Our target is an AcrR family transcriptional regulator from Actinomycetes. The site we are looking at is a largely helical surface, with hydrophobic patches bordered by loops and charged side chains.

Here is the target: MNTRDRIVSAAAEVMHDRGLARATTKEIARAAGLSEAALYKHFRDKIDLFLAVLGERGPTQLGTVVARLAERAGADPLDQVLREVVRAATDFYQQSFPIAASIFSERTLFEAHRAALHERGAGPHKPGRALAAYLADEQRRGRLHPAADPAAASSMILGACLERAFLGHFAEHPTDPDEFATTLVRTLLTGLAPAQPPTQATPGRQPGQAEPRE

And here is our starting design, a 73-residue minibinder: GNEDIDFEGYENRSIPELVDLLVDIARYADSDEVSTQALEVIGFAYAMGEVYESDPDFENVLKALIRALKDQL

Every structure and every effect on binding that follows comes from a prediction model, with no laboratory measurement behind it. Each trial modifies the best design so far, which we call the baseline.

We begin with E40I/N60Y, which seems to enhance predicted affinity. The binder's Glu40 sits near a like charge, target Glu106. Isoleucine removes that charge and reaches the target's Ile103 and Leu109. On binder helix 3, Tyr60 keeps asparagine's contact with target Arg120, adding Ala116 and a hydrogen bond to Glu119. Either replacement could be responsible, and both enter the baseline.

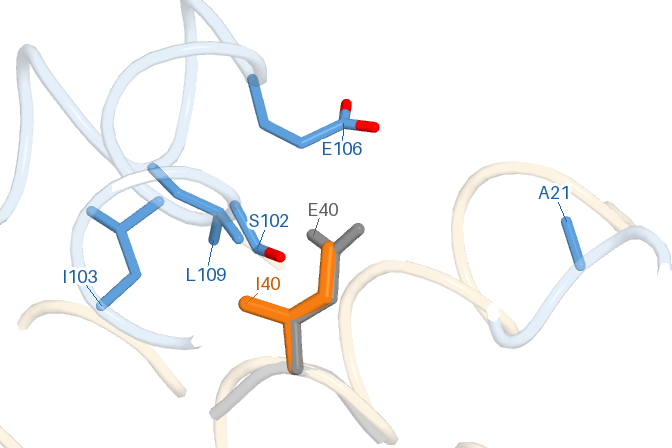
E40I, with the old side chain gray, the new one orange, and target Ala21, Ser102, Ile103, Glu106 and Leu109 blue. In every panel, a dashed line is a polar contact in that particular model; a bond that most other predictions lack is treated as absent in the text.

Between the baseline and M48F/P56E, the better predicted binder is the variant. Where binder Met48 meets only target Phe92, the ring also reaches Ser96, Ile99 and Ala100. Binder position 56 merely grazes the target either way, so fuller hydrophobic packing is the likelier cause, though it is not tested alone. We carry both forward.

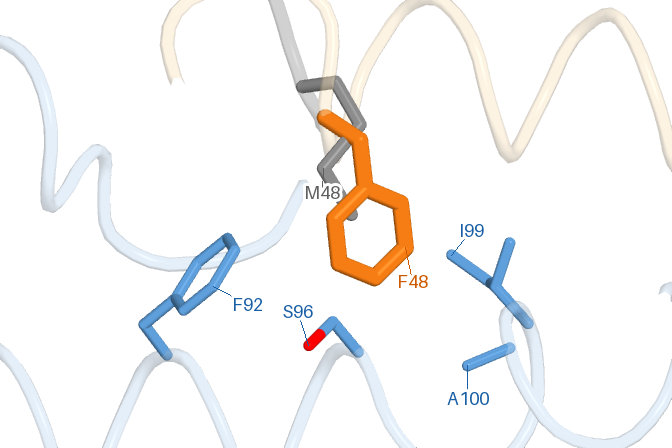
M48F beside target Phe92, Ser96, Ile99 and Ala100.

With E53W/E56D, the modelled grip loosens sharply. The binder's loop residue Glu53 gives up its salt bridge to target Arg129, and tryptophan lies against Leu117, Gly123 and Pro124 instead. Binder Val51 loses its backbone hydrogen bonds to target His125 and Lys126, while binder position 56 stays peripheral. A displaced loop may explain the loss.

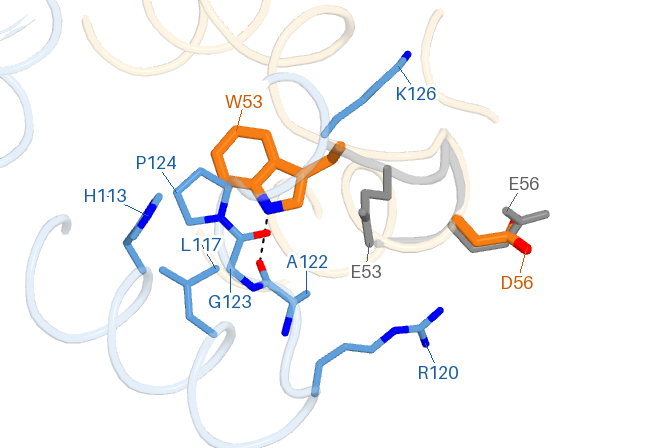
E53W/E56D, with the old binder overlaid on the new pose, near target Leu117, Arg120, Pro124 and Lys126.

Next, R27Y/Q37H seems to diminish computed affinity. Binder Arg27 forms salt bridges with target Asp45 and Asp48, which tyrosine trades for hydrogen bonds. Binder His37 adds a hydrogen bond to target Glu106, but these gains perhaps cannot repay the lost charge pairing.

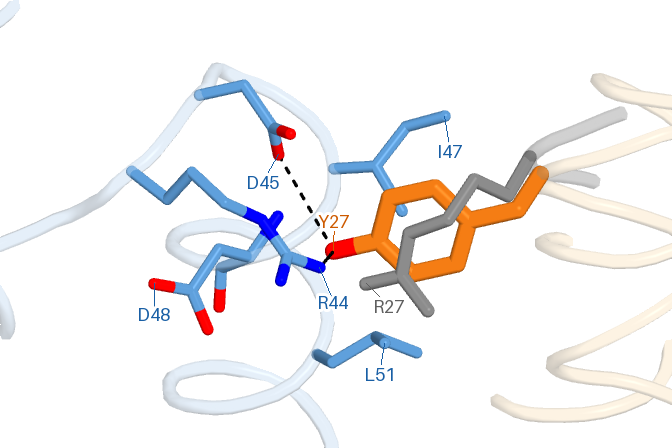
R27Y among target Arg44, Asp45, Ile47 and Asp48.

Of the baseline and G1S, neither is predicted to bind better. This end of the binder makes no lasting contact with either residue in place, and we keep glycine.

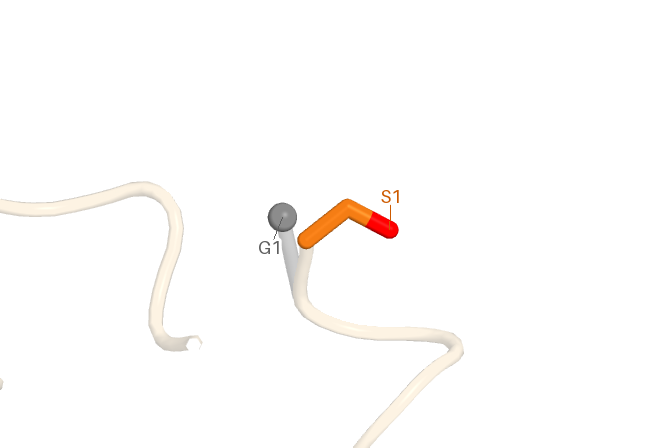
G1S, with no target residue near enough to draw.

The expected grip of I40V/E50I neither tightens nor loosens. Binder Val40 retains target Ser102 and Ile103 but lets go of Glu106 and Leu109. Binder Ile50, replacing a loosely engaged glutamate, settles against target Leu62, Gly63 and Phe92. The effects may cancel, or both may be small. The baseline stands.

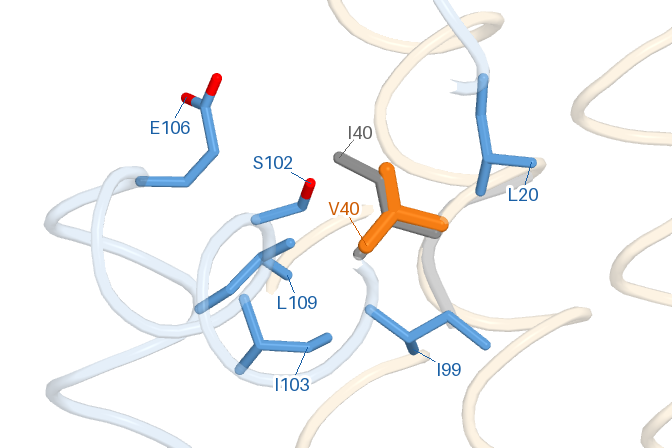
I40V near target Ser102, Ile103, Glu106 and Leu109.

Y46V/L65Q appears to lower predicted affinity. Binder Tyr46 covers target Leu51 and Leu54, whereas valine reaches only Leu54. Binder Leu65 rests on target Leu109 and His113, which polar glutamine only brushes. Both replacements give up nonpolar packing, so either could be at fault.

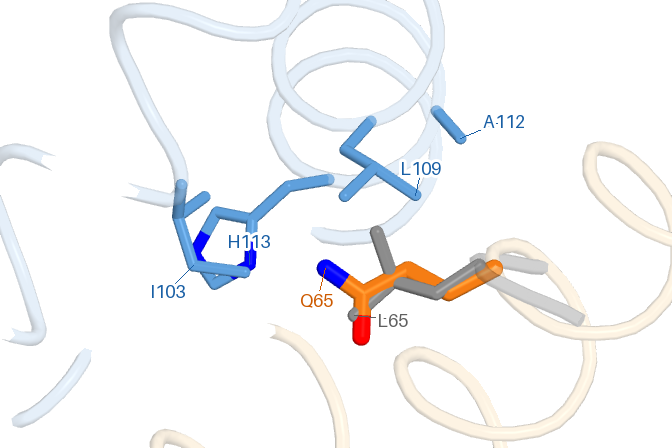
L65Q facing target Ile103, Leu109, Ala112 and His113.

Compare E50N with the baseline, and the prediction favors neither. The binder's asparagine turns glancing contacts into a hydrogen bond with target Gln61 and packing against Gly63. However, binder Tyr52 loses its hydrogen bond to target His113, possibly an even trade. We keep glutamate.

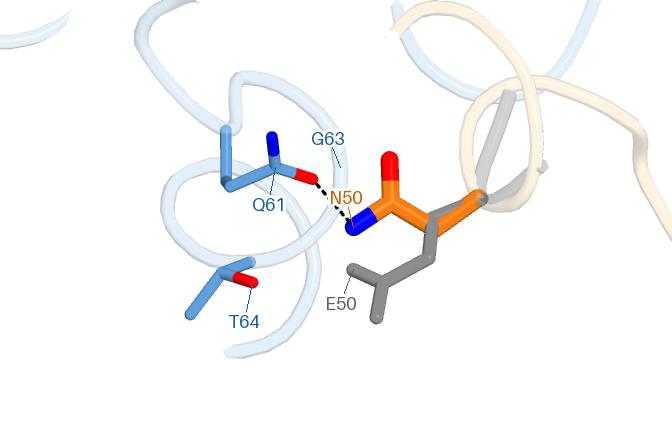
E50N beside target Gln61, Gly63 and Thr64.

With Y60F, the computed grip stays about the same. The binder's ring still lies against target Ala116, Glu119 and Arg120, but the hydrogen bond to Glu119 is gone, suggesting that the hydroxyl contributes little. Tyrosine remains in the baseline.

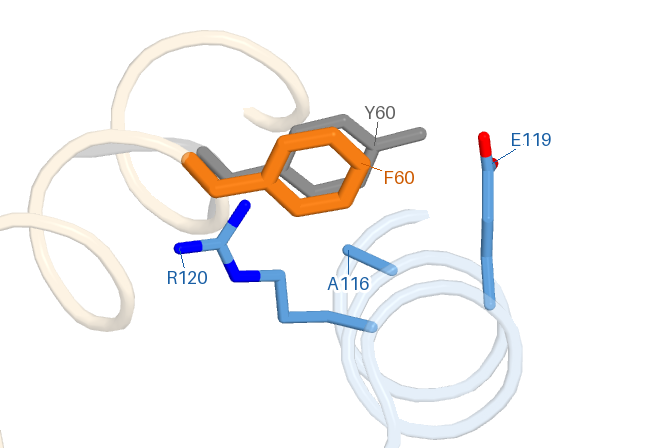
Y60F against target Ala116, Glu119 and Arg120.

L65F seems to raise modelled affinity. Binder Phe65 preserves leucine's contacts with target Leu109 and His113 and extends to Ile103 and Ala112. Elsewhere, binder Tyr28 gains a hydrogen bond to target Arg44. Here we can credit a single replacement, probably because the larger ring fills this mostly nonpolar patch more completely. It joins the baseline.

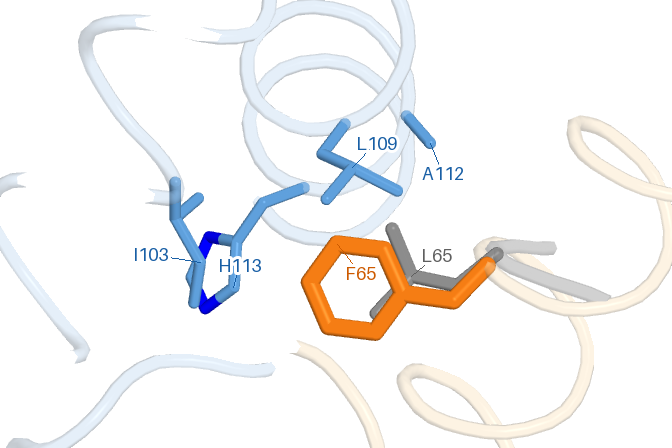
L65F among target Ile103, Leu109, Ala112 and His113.

Of the baseline and A26G/I42K, the stronger predicted binder is the baseline. Binder Gly26 all but loses alanine's contact with target Ile47. At binder position 42, packing against target Phe50 gives way to contact with Leu51 and a salt bridge to Asp48, while binder Arg27 loses its own bridge to that aspartate. The lysine may simply compete for a partner already taken.

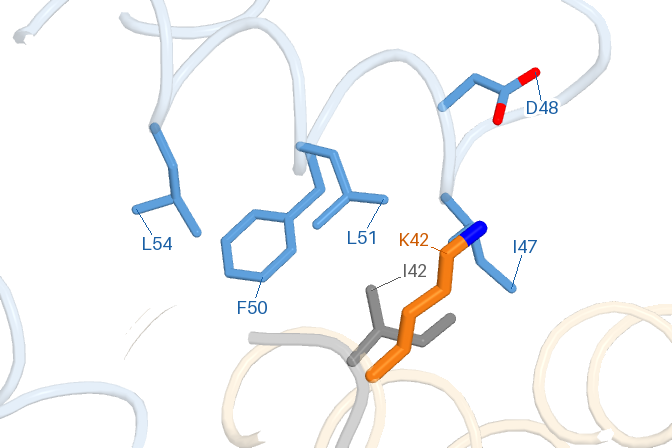
I42K near target Ile47, Asp48, Phe50 and Leu51.

The modelled grip of Y46M loosens. Like valine earlier, the binder's methionine holds target Leu54 but misses Leu51, and binder Glu50 also loses hydrogen bonds. Spanning both leucines may take the breadth of a ring.

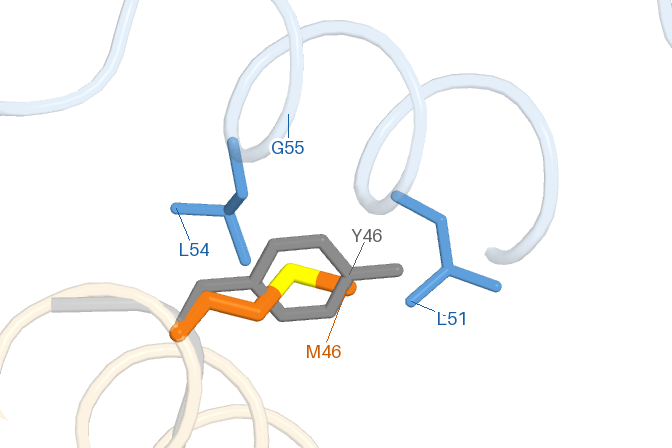
Y46M beside target Leu51, Leu54 and Gly55.

D57L seems to diminish predicted affinity greatly. Binder Asp57 forms a salt bridge with target Arg120. Leucine still touches that arginine and adds target Leu117, but cannot pair with the charge, and binder Tyr46 and Glu50 lose contacts too. Extra hydrophobic contact is apparently a poor substitute here.

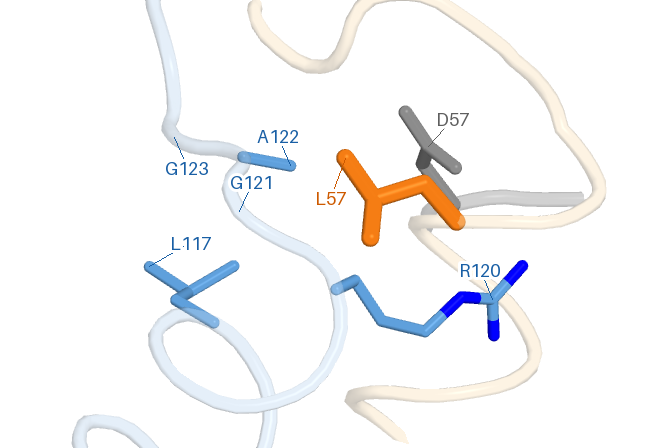
D57L near target Leu117, Arg120 and Ala122.

Set E50P/Y60A against the baseline, and the baseline is expected to bind far better. In this baseline, binder Glu50 hydrogen-bonds to target Thr60 and the backbone of Gly63. Proline loses those bonds and may distort helix 2. Meanwhile, binder Ala60 scarcely reaches the surface that tyrosine covers. We cannot separate the two costs.

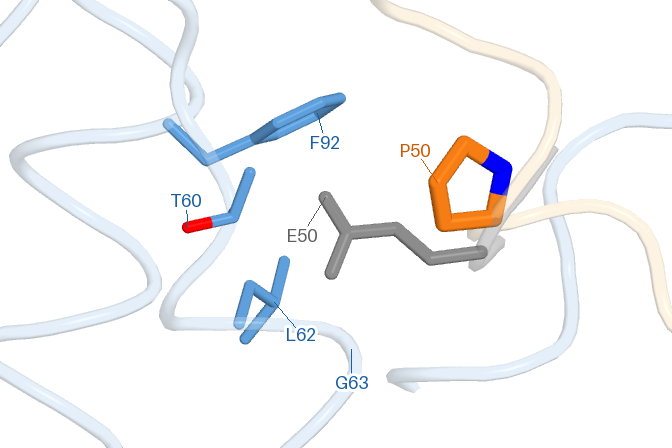
E50P beside target Thr60, Leu62, Gly63 and Phe92.

With R27K/E50P, the predicted grip slackens. Binder Lys27 keeps the salt bridge to target Asp45 but not Asp48, perhaps because its tip is narrower than arginine's. Proline again removes the glutamate's hydrogen bonds, so lysine cannot be singled out.

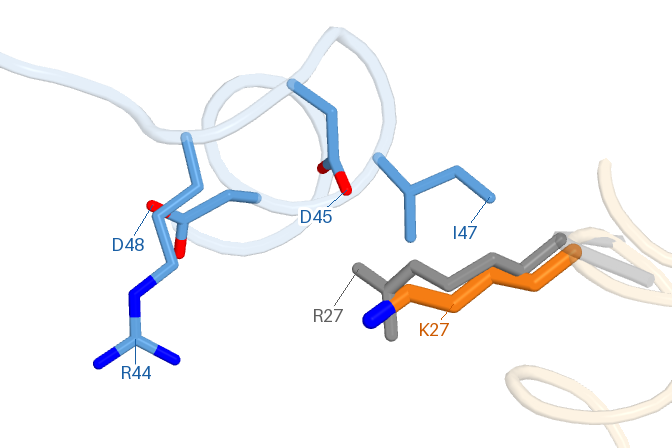
R27K among target Arg44, Asp45, Ile47 and Asp48.

Y60V appears to reduce computed affinity. The binder's valine touches target Arg120 but loses Ala116 and Glu119, and hydrogen bonds from binder Tyr28 and Glu50 disappear as well. Since phenylalanine is tolerated here, the missing ring is the likely cause.

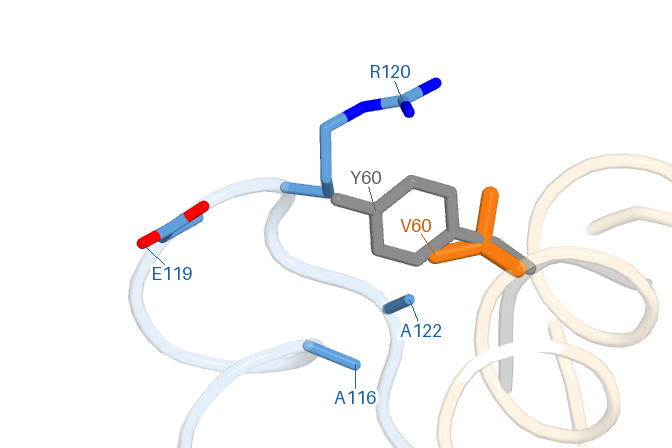
Y60V near target Ala116, Glu119, Arg120 and Ala122.

Our best design therefore carries E40I/M48F/P56E/N60Y/L65F. It is predicted to bind far better than the starting design, with a confidently modelled interface.

Here is its sequence: GNEDIDFEGYENRSIPELVDLLVDIARYADSDEVSTQALIVIGFAYAFGEVYESDEDFEYVLKAFIRALKDQL

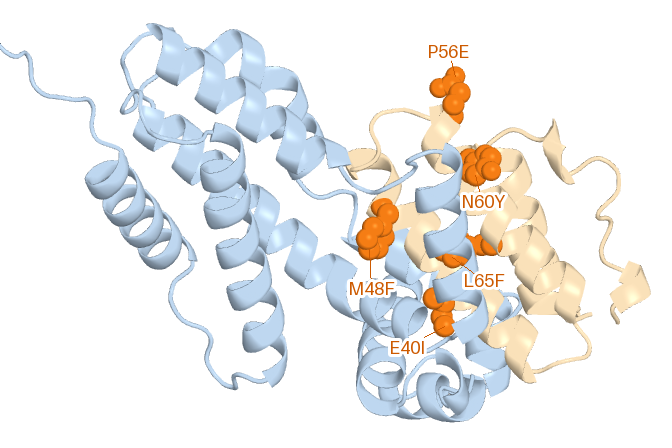
The final complex, with the target pale blue, the binder pale orange, and side chains that differ from the start as orange spheres.

So what does this target want? The predictions favor aromatic side chains on the binder: Tyr46 across target Leu51 and Leu54, Phe48 beside target Phe92 and Ile99, Phe65 against target Ile103 and Leu109, and tyrosine or phenylalanine at binder position 60 along target Ala116 and Arg120. Near target Glu106, a branched nonpolar residue appears to suit binder position 40.

Around that packing, they favor matched charges: binder Asp57 with target Arg120 and, on the less direct evidence of paired replacements, binder Arg27 with target Asp45 and Asp48, and binder Glu53 with target Arg129. Binder positions 1 and 50 allow some variation. The predictions argue against swapping the rings for smaller side chains or trading salt bridges for bulk and, more tentatively, against lysine at binder position 42 or proline at 50.